The binder covers a patch of a DUF1508 domain-containing protein from Mycobacteroides immunogenum, where a helix lies beside strands and loops, presenting hydrophobic side chains with arginines nearby.

Target sequence: MVQYHEIYHGVRLVITTTELVGGAWSWEVRFEADQGQALIAEQPAVSYPAEEQALTAARSAVAATVDRSRIARGKP

Starting minibinder, 83 residues: SSFSWNRFAERLTDRVLEALAEDEGAKTFEEKLEIAEEVLREIVAELLEEAEEEEELSEEEEEKIAANGTFLVEFLVRAYLAD

Predicted complex (target, then binder):
């Protein structure tokens, strides 16, 4: 598995990509806090043929969640 | 017959953001977090009612879902308030 530590609008996240049996890839995203981690998103039941595609999907899911919170508050 | 974190998280996110937008009286992080945590309790109760009909979740799974939900609502409130 591979881990990517990223920051989205001041929020620390960890994206994990994992190669599955059969060579496809999966992803999950966790919130990284001082006292723990929480699952924020995981891929749907669909796997990806390459890590880059899994990573791109994970980043898109995070961006969508952050954008929804900011839109709900009235920020662009 | 199967629990989906993504379905649960989307439902929780929709309801938390709606509740935050509707409650103009809550101003601080702690006040908004309390609103979000009440929403979490409501959705967990709904999930447990659904699972009771089908007996699809163990106590361990319920605890993990609630714990992850707690951190997810904290993340949502922080993103909501971020500059």
């Amino acid at each position: 598995m591979v881990q990517y530590h990223e920051i989205y609008h001041g929020v620390r996240l960890v994206i994990t990509t994992t190669e599955l049996v059969g060579g496809a890839w999966s992803w999950e995203v966790r919130f990284e806090a001082d006292q723990g981690q929480a699952l924020i998103a995981e891929q749907p039941a669909v796997s990806y043929p390459a890590e880059e595609q899994a990573l791109t999907a994970a980043r898109s899911a995070v961006a969508a969640t952050v954008d929804r919170s900011r839109i709900a508050r009235g920020k662009p | 017959s199967s629990f989906s974190w993504n379905r649960f998280a989307e439902r929780l996110t929709d309801r938390v953001l709606e509740a935050l937008a509707e409650d103009e009286g809550a101003k601080t992080f702690e006040e908004k977090l309390e609103i979000a945590e009440e929403v979490l309790r409501e959705i967990v109760a709904e999930l447990l009612e659904e699972a009771e009909e089908e007996e699809e979740l163990s106590e361990e799974e319920e605890e993990k879902i609630a714990a992850n939900g707690t951190f997810l609502v904290e993340f949502l409130v922080r993103a909501y308030l971020a500059d």

All structures and outcomes here are computed, and none has been confirmed by experiment. Each variant is made from, and compared with, the template, meaning the best design so far. Mutations are always in the binder.

Problem: With F to W at position 75 and Y to W at position 80, is the variant predicted to hold the target more tightly?

Solution: Seemingly not; its grip loosens. In the template, F75 nestles among target V11, L13, F31, I40 and T65, while Y80 rests on target A72 and R73. Tryptophan may be too bulky at either site, but the variant has no reliable pose to inspect.

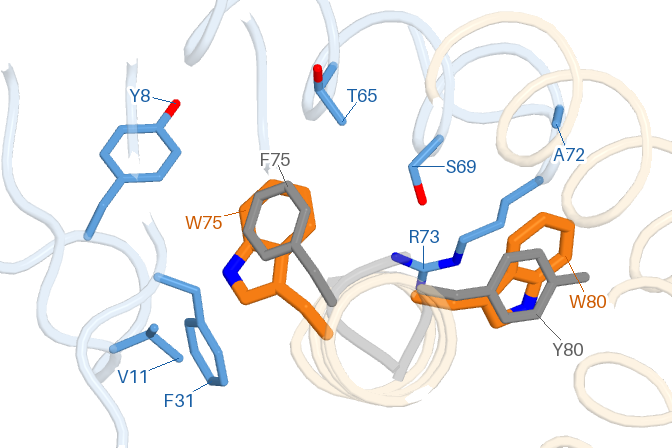
F to W at positions 75 and Y to W at 80 near target F31, T65 and R73, with old side chains gray, new ones orange and target residues blue. Here and below, any dashes link polar atoms that lie close in one sampled model; a bond that most other predictions lack is treated as absent in the text.

Problem: Is modelled complex formation favoured or disfavoured by A to G at position 79 with D to N at position 83?

Solution: Disfavoured. A79 grazes target S69 and R70, and D83 hydrogen-bonds to R70 through its backbone. Removing a negative charge near arginine could hurt, though the new pose is too uncertain to tell.

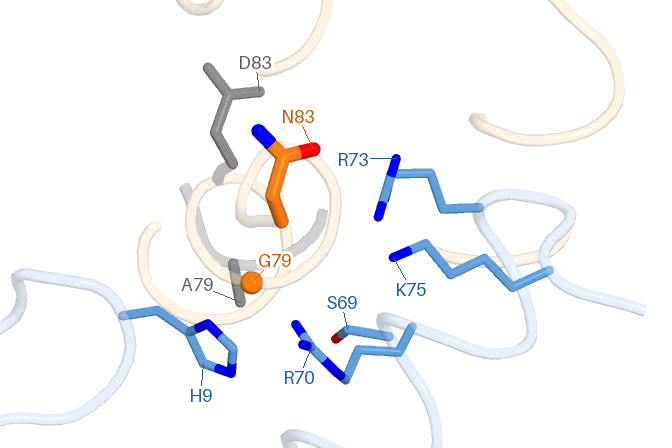
A to G at 79 and D to N at 83, near target S69, R70 and R73.

Problem: Should A to S at position 67 be considered a predicted gain-of-binding variant?

Solution: Yes, by a wide margin, and it becomes the template. Neither side chain at this third-helix position keeps steady contact with the target, so the effect appears indirect. Binder N68 gains a hydrogen bond to the backbone of target L39, and binder A82 settles against target R70.

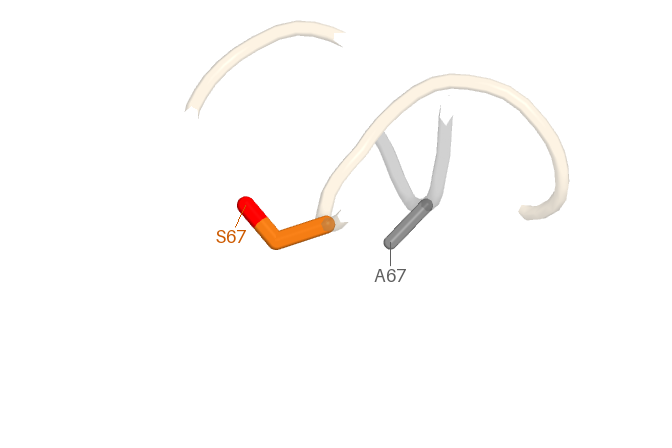
A to S at 67, with no target residue close enough to draw.

Problem: Does K to R at position 64 improve predicted binding?

Solution: No, it makes it much worse. K64, in the third helix, forms a salt bridge with target E42, whereas arginine finds no steady partner despite carrying the same charge. The contacts just gained by binder N68 and A82 also disappear.

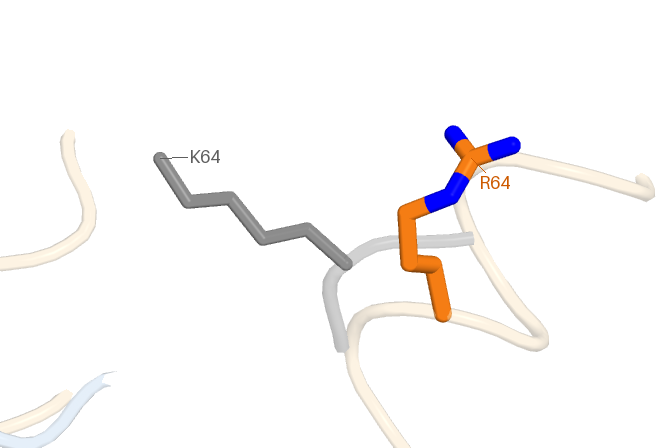
K to R at 64, with the old binder overlaid on the new pose and no target residue in range.

Problem: Is computed binding better after N to S at position 6 and A to G at position 9, or not?

Solution: Not. It's far worse. In the first helix, N6 hydrogen-bonds to the backbone of target E42 and A9 brushes target I40. The smaller replacements keep neither contact, and glycine may weaken the helix. The binder shifts, giving F71 new packing but breaking the K64 salt bridge.

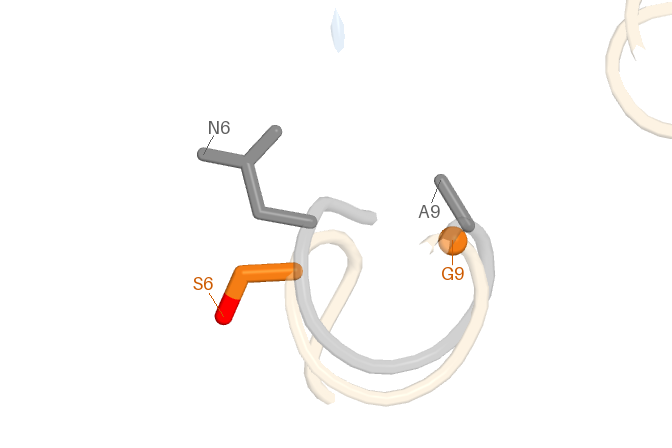
N to S at 6 and A to G at 9, with the old binder overlaid and no target residue in range.

Problem: Is a tighter hold expected from F to V at position 71 with A to K at position 82?

Solution: Seemingly not; the grip loosens greatly, and no dependable pose emerges. F71 lies against target A33 and A38, and A82, in the binder's tail, against target H9 and R70. Valine offers less hydrophobic surface and lysine brings positive charge toward arginines, so either could be responsible.

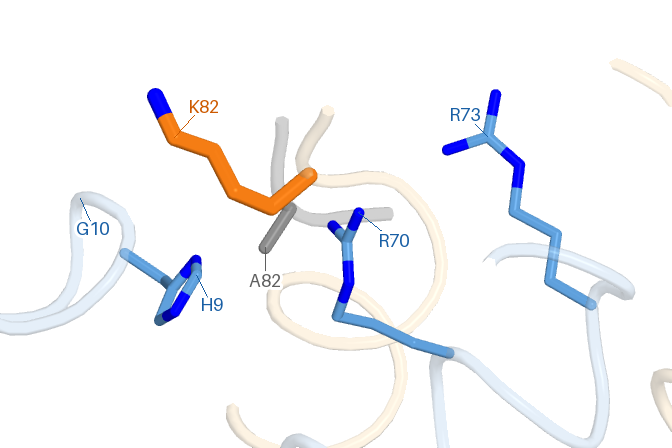
A to K at 82, near target H9, R70 and R73.

Problem: Do F to L at position 75 and A to G at position 79 favour or disfavour the modelled complex?

Solution: They favour it, and both are carried forward. L75 keeps target F31, T65 and V66 while giving up V11, I40 and V62. G79 only skims target V66, on which alanine packed. Binder F71 now reaches the target strand at V29, R30 and F31, perhaps because the smaller residues let the helix reseat. The gain comes even though binder N6 and K64 lose their bonds to target E42.

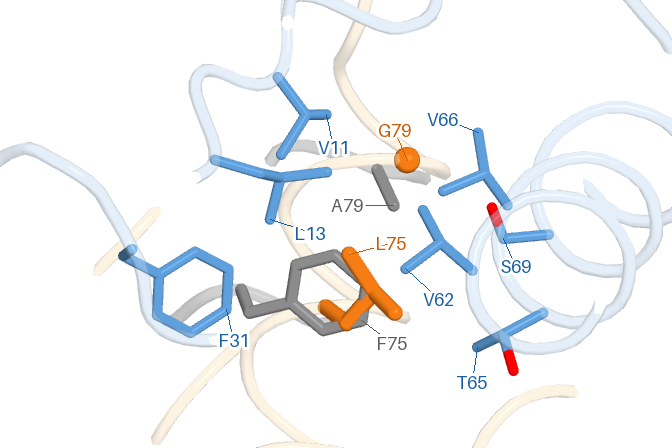
F to L at 75 and A to G at 79, near target F31, T65, V66 and S69.

Problem: Does A to G at position 82 count as a predicted gain of binding?

Solution: No, it is a large loss. The backbone of A82 hydrogen-bonds to target R70 and R73, while glycine makes no lasting contact. Its flexibility probably lets the tail wander.

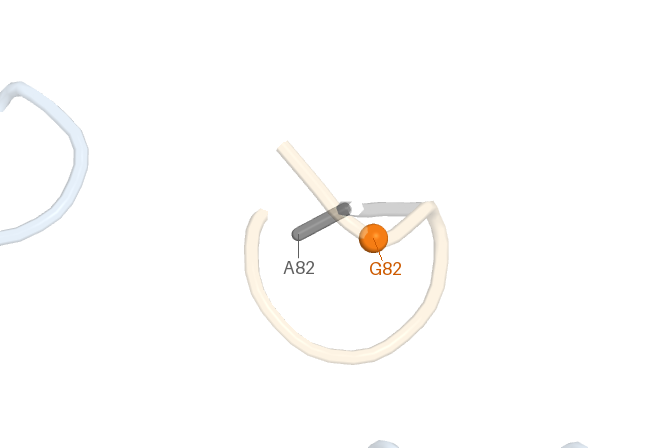
A to G at 82, with the old binder overlaid and no target residue in range.

Problem: Does K to R at position 64 with A to S at position 82 improve computed binding?

Solution: No, it makes it far worse. S82 retains the backbone bonds and adds a hydrogen bond to target R70. However, R64 loses lysine's light touch on target E42, and the binder shifts, pulling F71 off target V29 and R30. Given its earlier result alone, arginine is the likelier cause.

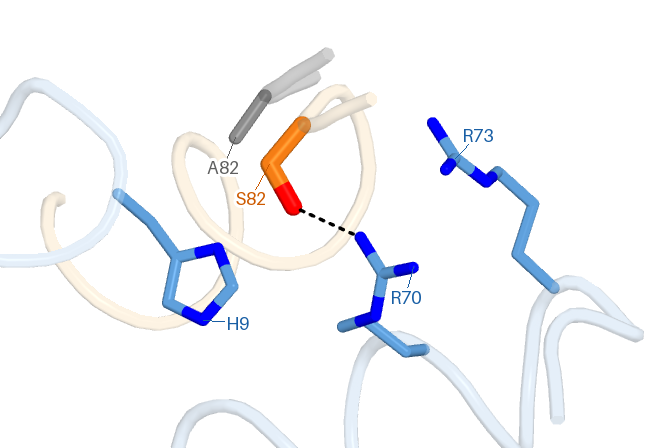
A to S at 82, near target H9, R70 and R73.

Problem: Is predicted binding better after K to R at position 64 and Y to R at position 80, or not?

Solution: Not. It's much worse, with no trustworthy pose. Y80 packs against target S69, A72 and R73, and an arginine there might be repelled by R73. Its effect cannot be separated from that of R64.

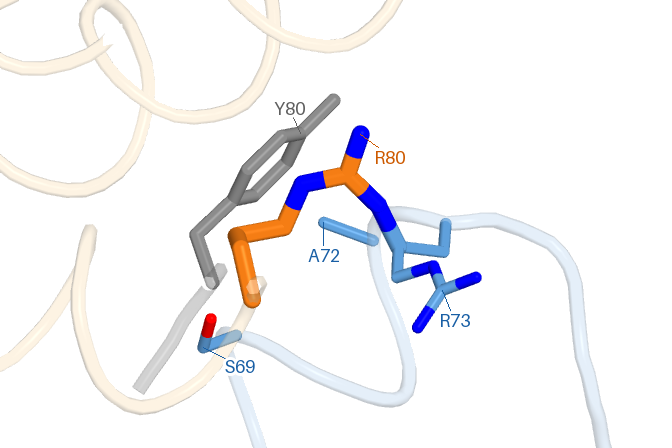
Y to R at 80, near target S69, A72 and R73.

Problem: With S to N at position 67 and E to F at position 74, does the modelled binder hold on more tightly?

Solution: Seemingly not; its grip weakens sharply. S67 just reaches target A38, and E74 leans on target F31 near the like-charged D34. Phenylalanine would remove that repulsion, but both replacements add bulk. Without a credible pose, the cause stays open.

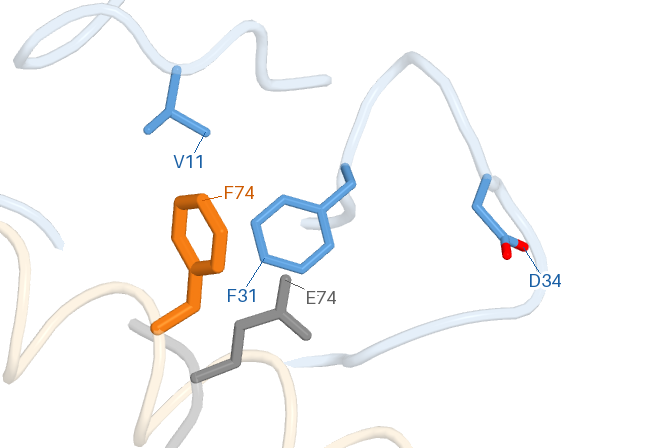
E to F at 74, near target V11, F31 and D34.

Problem: Is computed complex formation favoured or disfavoured by N to P at position 6 with A to S at position 82?

Solution: Favoured, and both enter the template. Proline gives up only a faint contact with target E42. Serine keeps the backbone bonds to target R70 and R73, adds a hydrogen bond to R70 and packs against target H9. A firmer tail is a plausible explanation, although proline may contribute too.

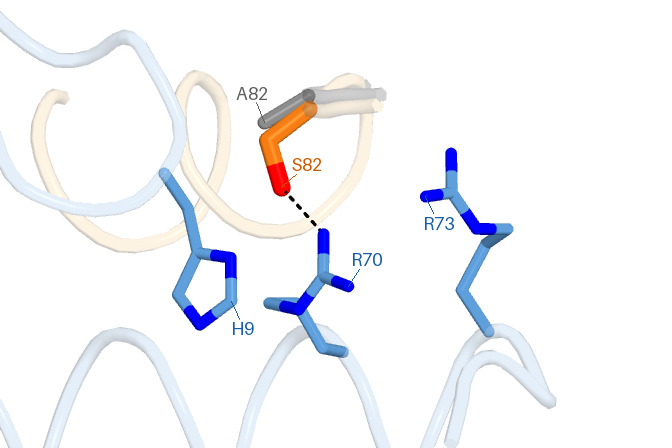
A to S at 82, beside target H9, R70 and R73.

Problem: Should L to F at position 75 be considered a predicted gain-of-binding variant?

Solution: No, it loses heavily. Phenylalanine keeps leucine's partners and adds target V11, L13 and I40, but the binder moves. Binder T13 leaves target R68, and binder N68 lets go of target L39 and the I40 backbone. In this template, the larger ring seems to fill its site at the expense of the overall fit.

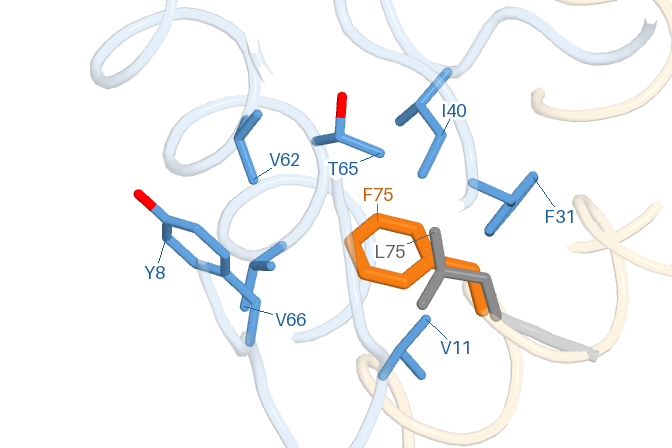
L to F at 75, with the old binder overlaid, near target V11, F31, I40 and T65.

Problem: Do L to V at position 57 and K to R at position 64 improve modelled binding?

Solution: No, they make it far worse. Neither residue at loop position 57 steadily touches the target, and R64 merely loses lysine's slight contact with target Q43. The contacts do little to explain so large a drop.

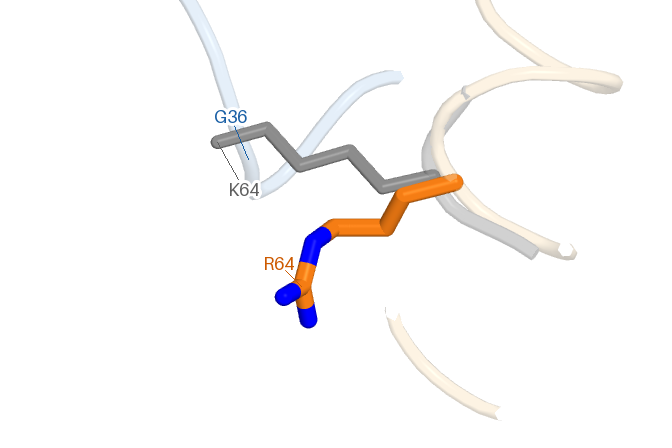
K to R at 64, with the old binder overlaid, near target G36.

Problem: Is expected binding better after K to R at position 64 and L to T at position 72, or not?

Solution: Not better; about unchanged, so the template stays. R64 now packs against target P44, while the smaller, more polar T72 only grazes target T65, where leucine packed. Binder Y80 adds contact with target S69. Gains and losses may cancel, and arginine is evidently tolerable in some settings.

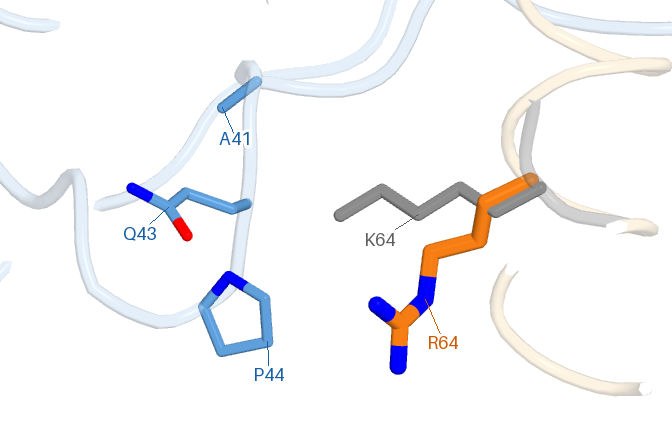
K to R at 64, near target A41, Q43 and P44.

Problem: Is a tighter hold predicted for K to R at position 64 with T to S at position 70?

Solution: Seemingly not; the grip is far looser. Serine lacks threonine's methyl group and loses its packing on target Q37, while R64 drifts from target Q43 toward D34, G36 and Q37. In the shifted pose, binder N68 releases target L39 and I40. Either mutation could be behind the move.

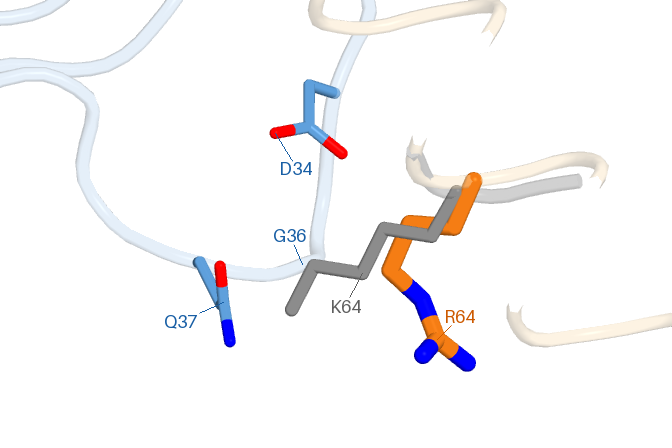
K to R at 64, with the old binder overlaid, near target D34, G36 and Q37.

The best design carries P6, S67, L75, G79 and S82. It has a confidently modelled interface and is predicted to bind far better than the start.

Final sequence: SSFSWPRFAERLTDRVLEALAEDEGAKTFEEKLEIAEEVLREIVAELLEEAEEEEELSEEEEEKIASNGTFLVELLVRGYLSD

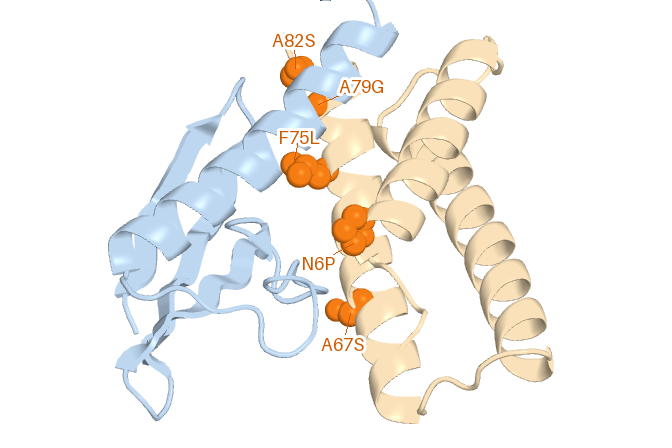
The final complex, with the target pale blue, the binder pale orange and side chains that differ from the start as orange spheres.

The predictions favour a hydrophobic centre on the binder's third helix: aromatic F71 across target L13, V29 to F31 and Q37 to L39, medium-sized L75 against target F31, T65 and V66, and little bulk at 79. Small or polar residues line the target loop, with binder S67 and T70 meeting Q37, and binder N68 bonding to the I40 backbone. On the target helix, R68 takes a salt bridge from binder D14 and packing from T13 and L17. Binder Y80 covers target A72 and R73, while a small residue at 82, serine in the best design, bonds to target R70 and R73.

The predictions argue against a large ring at binder position 75, glycine at 82 and, in most settings, arginine at 64. Positive charge at 80 or 82 is also suspect, though it appears only alongside other mutations.